A minibinder against the Lj965 prophage protein

The target is the Lj965 prophage protein from Lachnospiraceae.

Target sequence: MHITSRADDTGRRCINILTQEEAEILLKALKESLVNFISIPDNGTNLDFKVKSNQPLEMFTINLYKGNIGKKYNIEARISKNNVRLLALHINATNKHYNPPELGGDLITGSHWHIYREGFNLAFAYPAKDIADKDFCENTLAFFREFNIIEVPKLSSQIDLLG

Starting binder sequence: MTLPAMEADLRQRLDYVLDFERKQKAFAKSGDPIDQRNARKLKVRVARKMRELAAGFEELERLQRAAQ

The predicted pose of the binder on its target:
């Protein structure tokens, strides 16, 4: 029997740890936003909103974070009830990221995705080749497409505020 | 909303739905039963959204003519 140690767990087995099949089902599930509008965050700010799937029935929290410095922008999706993260997109990341050795140990720099891998949470990353030069709204919609959100909120922009 | 902004919004929404149409076709070709169920659901949802977009473009055209 192989039991993976979780150094940061404090004595309670988490029944919400996903198998790879469970994660794939949730990643593929068709989702819809529970809000009609969101504002693109200002530098150094966050925005959360909820999306849901019906098959399976599940609630997700989408977080958008715009960095203070440069053009950093992070988007992530997590299961609302247990905070398990499934997918993230980090745009213009300046940190070096090393994948776990078990998953190839690659060094990932620049804009990149993170995706859930059983036993590794969101530690696995890969380059975001198609994202590199898109604007903030296009990058946000790219994330929504990847997370299968077919009913998306309208995104306000600087142009909408001027118009 | 200005009429040029309305047009841009509709075109962006159309591009988005077309991506899901491509996903629907890819799921339909998969041997995985979960993908087959997702393809059937996407087909219904994509068709509805295409109808809504068609109505939106018709309304845009009407408003553009009225603004002349």
């Amino acid at each position: 029997m192989h039991i993976t140690s979780r150094a940061d767990d404090t004595g309670r087995r988490c029944i919400n740890i996903l198998t790879q099949e469970e994660a794939e089902i949730l990643l593929k599930a068709l989702k819809e936003s529970l809000v009609n509008f969101i504002s693109i965050p200002d530098n150094g700010t966050n925005l959360d909103f909820k999306v849901k799937s019906n098959q399976p029935l599940e609630m997700f929290t989408i977080n958008l974070y715009k960095g203070n410095i440069g053009k950093k922008y992070n988007i992530e999706a997590r299961i609302s009830k247990n905070n398990v993260r499934l997918l993230a997109l980090h745009i213009n990341a300046t940190n070096k990221h090393y994948n776990p050795p078990e998953l190839g140990g690659d060094l990932i720099t620049g804009s990149h995705w993170h995706i859930y891998r059983e036993g590794f949470n969101l530690a696995f990353a890969y380059p975001a080749k198609d994202i590199a030069d898109k604007d903030f709204c296009e990058n946000t919609l790219a994330f929504f497409r990847e997370f299968n959100i077919i009913e998306v909120p309208k995104l306000s922009s600087q142009i909408d505020l001027l118009g | 909303m200005t009429l040029p902004a309305m047009e841009a919004d509709l075109r962006q929404r159309l591009d988005y739905v077309l991506d899901f149409e491509r996903k629907q076709k890819a799921f339909a070709k998969s041997g995985d039963p979960i993908d087959q169920r997702n393809a059937r659901k996407l087909k219904v949802r994509v068709a509805r959204k295409m109808r809504e977009l068609a109505a939106g473009f018709e309304e845009l055209e009407r408003l553009q003519r009225a603004a002349q």

Every structure and binding outcome here comes from computational prediction, and none from measurement.

Following the first mutation, N38I, the target is predicted to be bound better than by the starting design. In the binder's second helix, N38 only grazes target K28, whereas isoleucine rests against it. Lysine has a long hydrocarbon stem, which plausibly suits a nonpolar neighbor. Binder D35 also comes near the like-charged target E24, but the variant still becomes the incumbent.

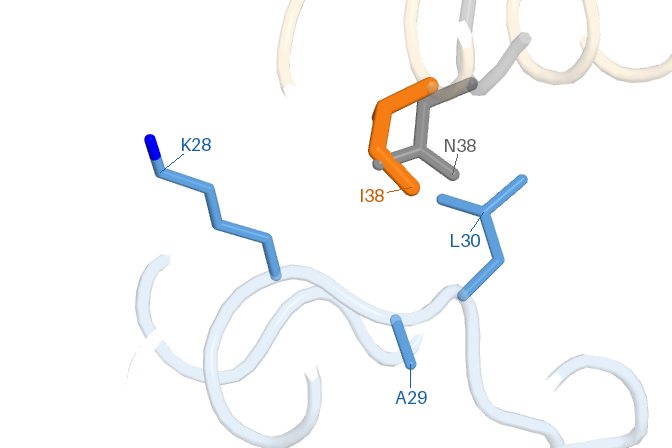
N38I beside target K28, A29 and L30, with the old side chain gray, the new one orange and target residues blue. These views use one predicted model apiece and draw its polar contacts as dashes; the discussion ignores those that don't recur across predictions.

The binder carrying L42H is expected to underperform the incumbent. Histidine keeps this second-helix position against target L30 and adds a hydrogen bond to the backbone of target K28. Elsewhere, binder F20 and R45 reach target L30 and binder I34 reaches target E21, but binder Q12 and Y16 lose target L141, and Y16 also loses target F144. The new contacts apparently do not repay the lost hydrophobic ones, and leucine stays.

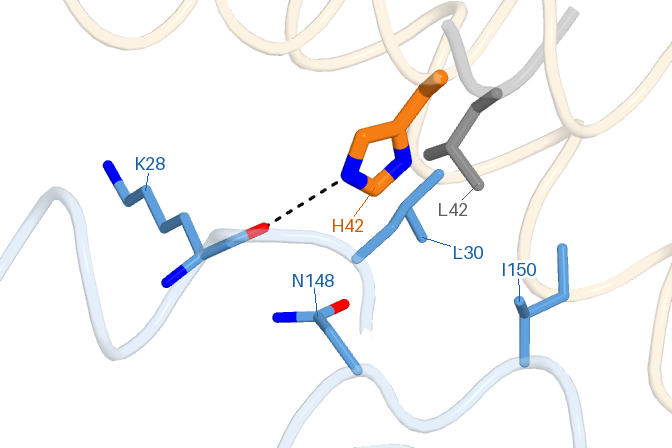
L42H with target K28, L30, N148 and I150.

For Y16S with D19P, the prediction is much worse binding. In the first helix, binder Y16 lies against target L141, F144, R145 and V152 and hydrogen-bonds to the backbone of R145 and I149, while binder D19 forms a salt bridge with target R145. The variant cannot be placed reliably on the target and is dropped. Serine removes the ring and proline tends to break helices, so either could be responsible.

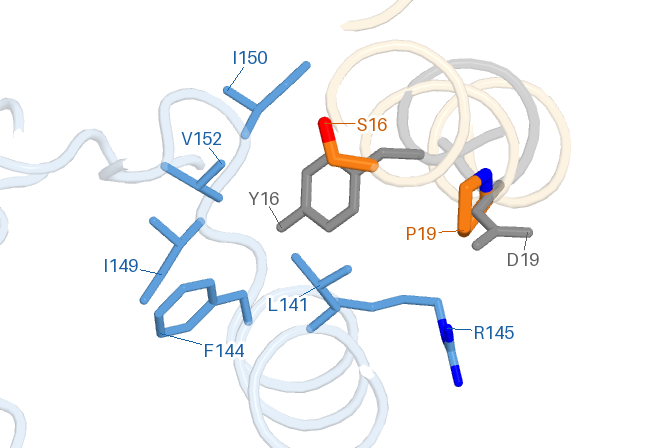
Y16S and D19P with target L141, F144, R145, I149, I150 and V152.

Modelled binding under A26R with R37F is improved. Binder position 26, in the first helix, has no lasting target contact before or after. In the second helix, R37 has none either, but phenylalanine settles against target Q55. Binder I34 gains target K28, while binder K41 gives up its packing with target Q55. The ring is the more obvious explanation, though the mutations are not tested apart. Both enter the incumbent.

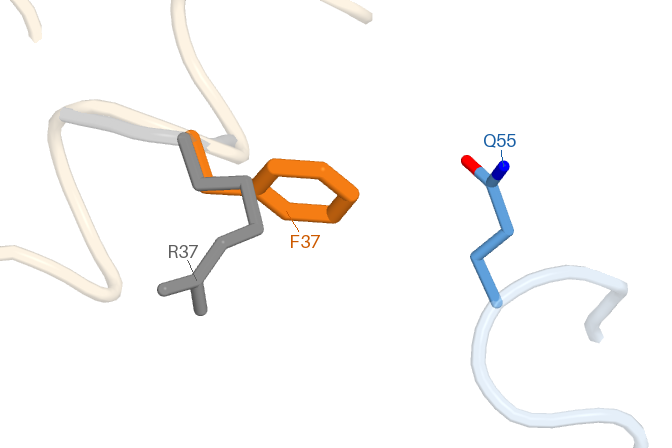
R37F beside target Q55.

F20I probably binds far more loosely than the incumbent. Binder F20, in the first helix, nestles among target R145, N148, I149 and I150, and with isoleucine no dependable bound structure emerges. Hydrophobicity alone seems insufficient here, perhaps because a short, branched side chain cannot cover the same surface as a flat ring. F20 is retained.

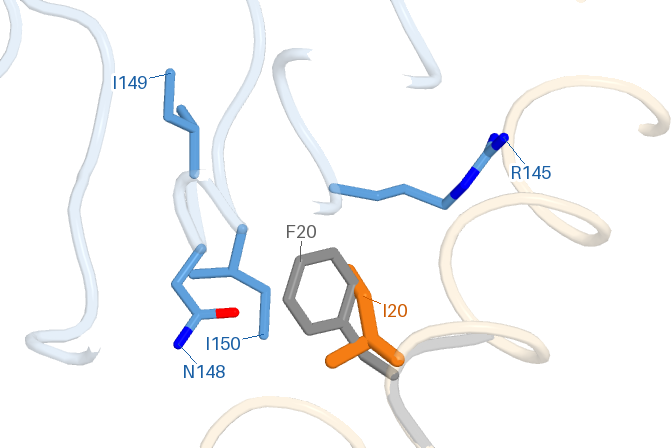
F20I, laid onto the earlier design's pose, with target R145, N148, I149 and I150.

D19A renders the binder no more or less sticky in the model. Alanine still touches target R145 but cannot form the salt bridge. That ion pair evidently contributes little, as is common when water competes for both charges. The incumbent is unchanged.

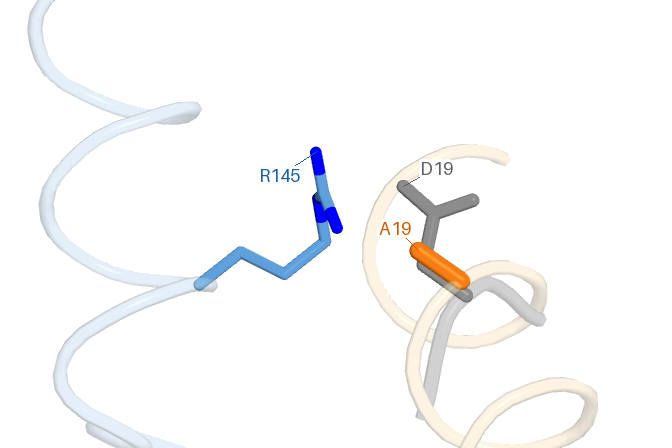
D19A beside target R145.

Following Y16E with R48L, the target is predicted to be bound far worse. Glutamate puts a charge where the binder's tyrosine meets a largely hydrophobic patch, which in the incumbent includes target I150. Leucine removes the second-helix salt bridge from binder R48 to target E151. No trustworthy complex is obtained, the cost cannot be divided between the mutations, and neither is kept.

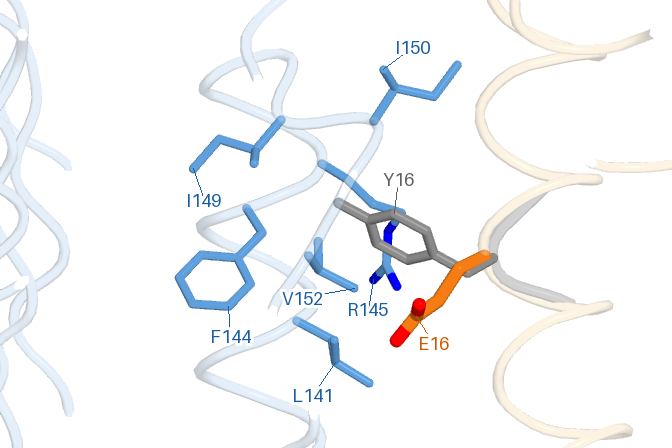
Y16E, laid onto the earlier design's pose, with target L141, F144, R145, I149, I150 and V152.

The binder carrying R13Q roughly matches the incumbent in computed binding. R13, in the first helix, has no persistent partner on the target, and glutamine merely brushes target K154. So faint a contact seems to add little, and the mutation is not adopted.

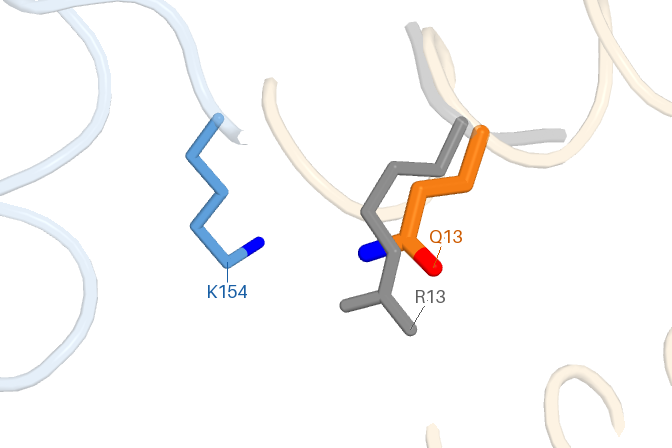
R13Q near target K154.

For D19I with I38Y, the forecast is much weaker binding. Binder I19 touches target R145 without the salt bridge. Binder I38 lies against target K28 and L30, whereas tyrosine contacts K28 and A29 and hydrogen-bonds to the backbone of target Q55. Binder K41 regains its packing with that glutamine, but binder Q12 loses target L141, binder I34 loses target K28, and binder Y16 loses its bond to the target R145 backbone. Since alanine is tolerated at 19, suspicion falls on the bulky tyrosine, although this step does not isolate it. The incumbent stands.

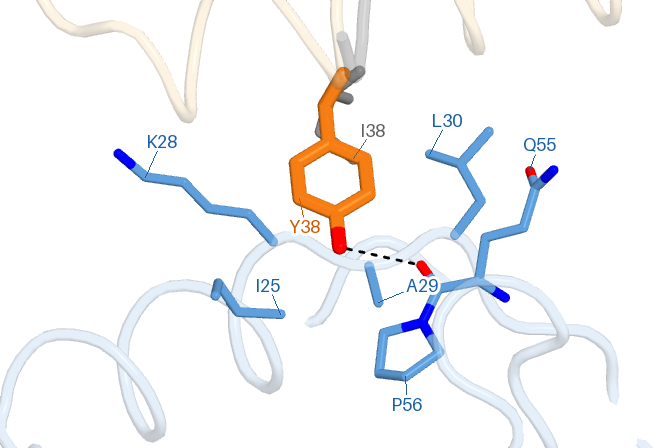
I38Y with target I25, K28, A29, L30, Q55 and P56.

Predicted binding under F37Y is severely impaired. The added hydroxyl exchanges the binder ring's packing against target Q55 for a hydrogen bond to it, and binder I34 loses target I25 and K28. Satisfying the hydroxyl may shift this end of the helix at the expense of nonpolar contact. F37 remains.

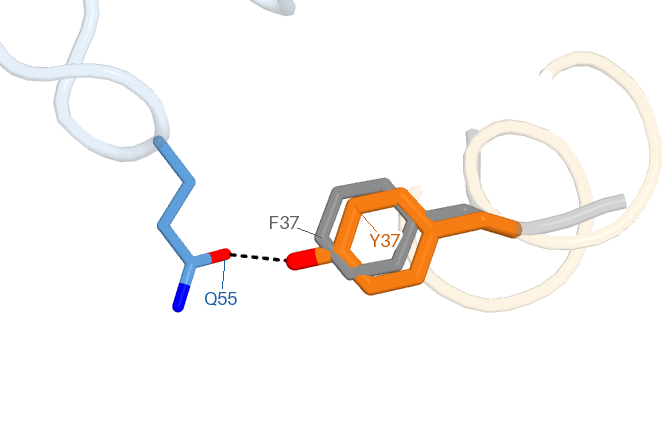
F37Y beside target Q55.

M50F is probably indistinguishable from the incumbent in binding. Neither side chain at this second-helix position holds a contact with the target, so the ring has no evident partner. It is not carried forward.

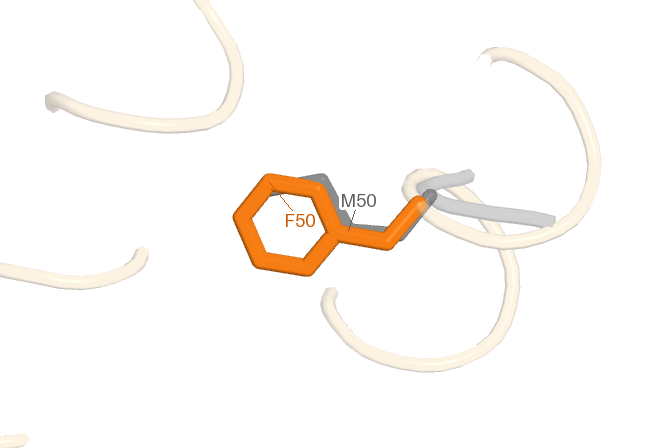
M50F, with no target residue close enough to be drawn.

E21R leaves the binder about as sticky as before, by prediction. This first-helix position engages the target with neither charge, which presumably explains why the reversal goes unnoticed. The incumbent keeps E21.

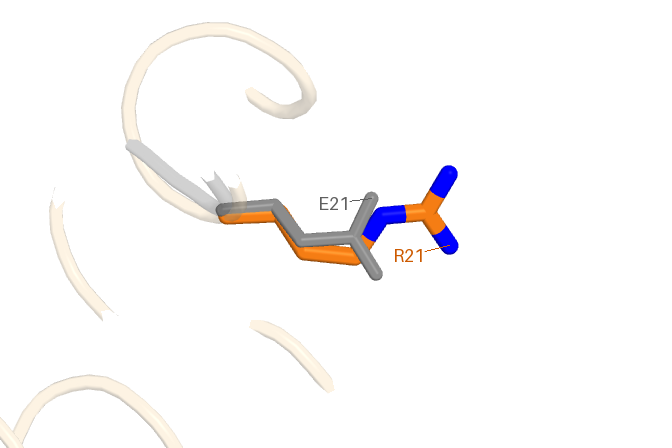
E21R, with no target residue near enough to appear.

Following Y16Q with K49R, the target is expected to be bound far less well, and the model finds no convincing placement for the binder. Glutamine can form hydrogen bonds but lacks the ring that covers the patch around target L141 and F144. Arginine replaces binder K49, whose salt bridge joins the second helix to target E151. Losing Y16 is a plausible cause, but arginine may contribute, and both mutations are discarded.

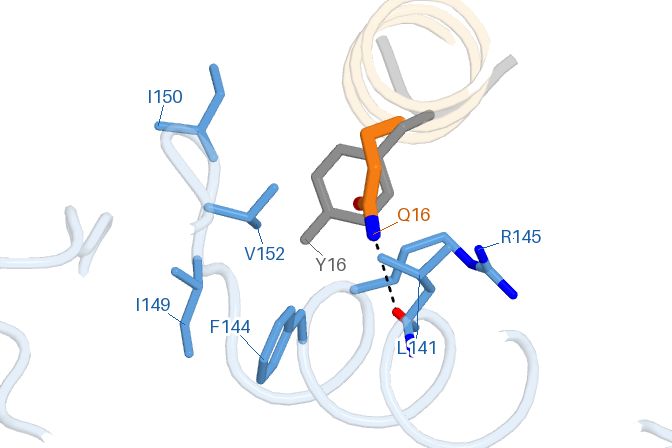
Y16Q with target L141, F144, R145, I149, I150 and V152.

The binder carrying I34M with K49R falls far short of the incumbent in modelled binding. Early in the second helix, binder I34 touches target E24, I25 and K28, and methionine keeps only I25 and K28. Binder R49 still touches target E151 but forms no salt bridge. Binder D35 no longer sits near the like-charged target E24, yet that relief does not compensate. Either conservative mutation may be costly, and neither is kept.

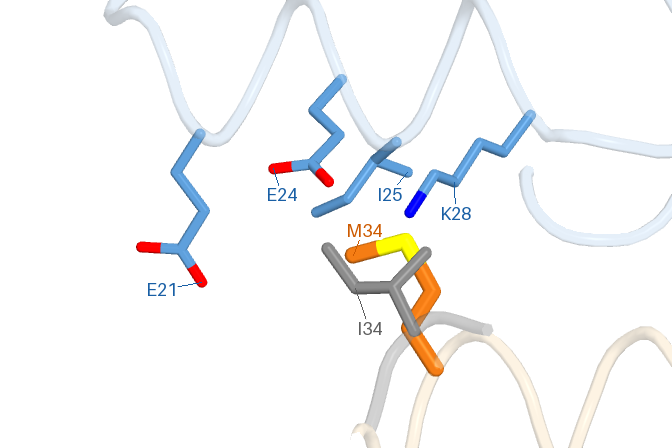
I34M with target E21, E24, I25 and K28.

For M1K with D19N, the likely result is no change in binding. The binder's terminal methionine only skims target K154, and lysine makes no stable contact. Binder N19 stays against target R145 without a salt bridge, echoing the alanine result. The incumbent is retained.

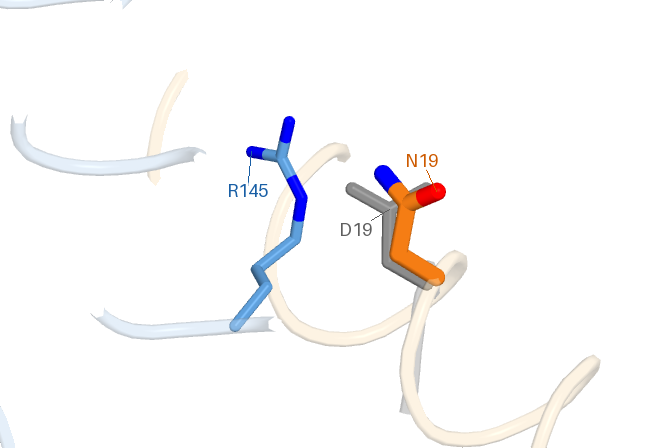
D19N beside target R145.

Computed binding under F20Y with V46L is greatly impaired, with no credible bound arrangement. Tyrosine adds a hydroxyl to the binder ring beside target N148, I149 and I150. Leucine enlarges binder V46, a second-helix residue just within reach of target I150. Crowding or a buried hydroxyl could explain the loss, but the mutations are not separated, and both are dropped.

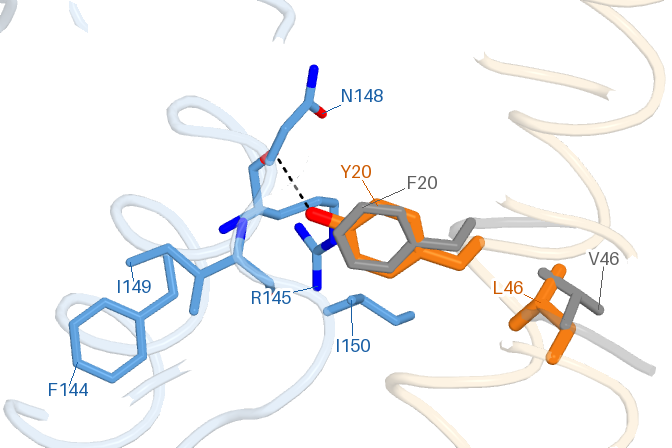
F20Y and V46L with target F144, R145, N148, I149 and I150.

The best design carries A26R, R37F and N38I. It is predicted to bind far better than the starting design, and its interface is modelled with confidence.

Final binder sequence: MTLPAMEADLRQRLDYVLDFERKQKRFAKSGDPIDQFIARKLKVRVARKMRELAAGFEELERLQRAAQ

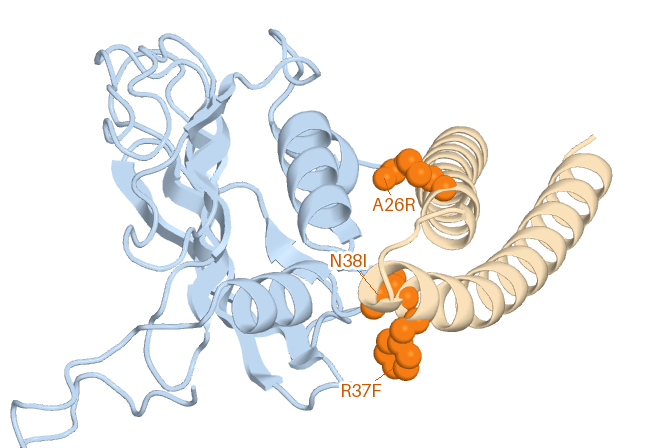
The final complex, with the target pale blue, the binder pale orange and side chains that differ from the start as orange spheres.

The predictions favor a first helix that lays aromatic rings on the target surface running from L141 to V152. Phenylalanine at binder position 20 has direct support. Tyrosine at 16 combines packing with backbone hydrogen bonds, and every variant lacking it fares badly, though each carries a second mutation. Binder K23 adds hydrogen bonds to target N148 and the R145 backbone.

On the second helix, the predictions favor nonpolar side chains: isoleucine at 34 and 38 and leucine at 42 against target I25, K28 and L30, and phenylalanine at 37 against target Q55. Binder R45, R48 and K49 supply positive charge to target E151, although their individual worth is not established. Binder positions 1, 13, 21 and 50 appear tolerant, and the charge at 19 seems dispensable. The changes to avoid are removing the aromatic rings and trading nonpolar packing for a new hydrogen bond, as at 37 and 42.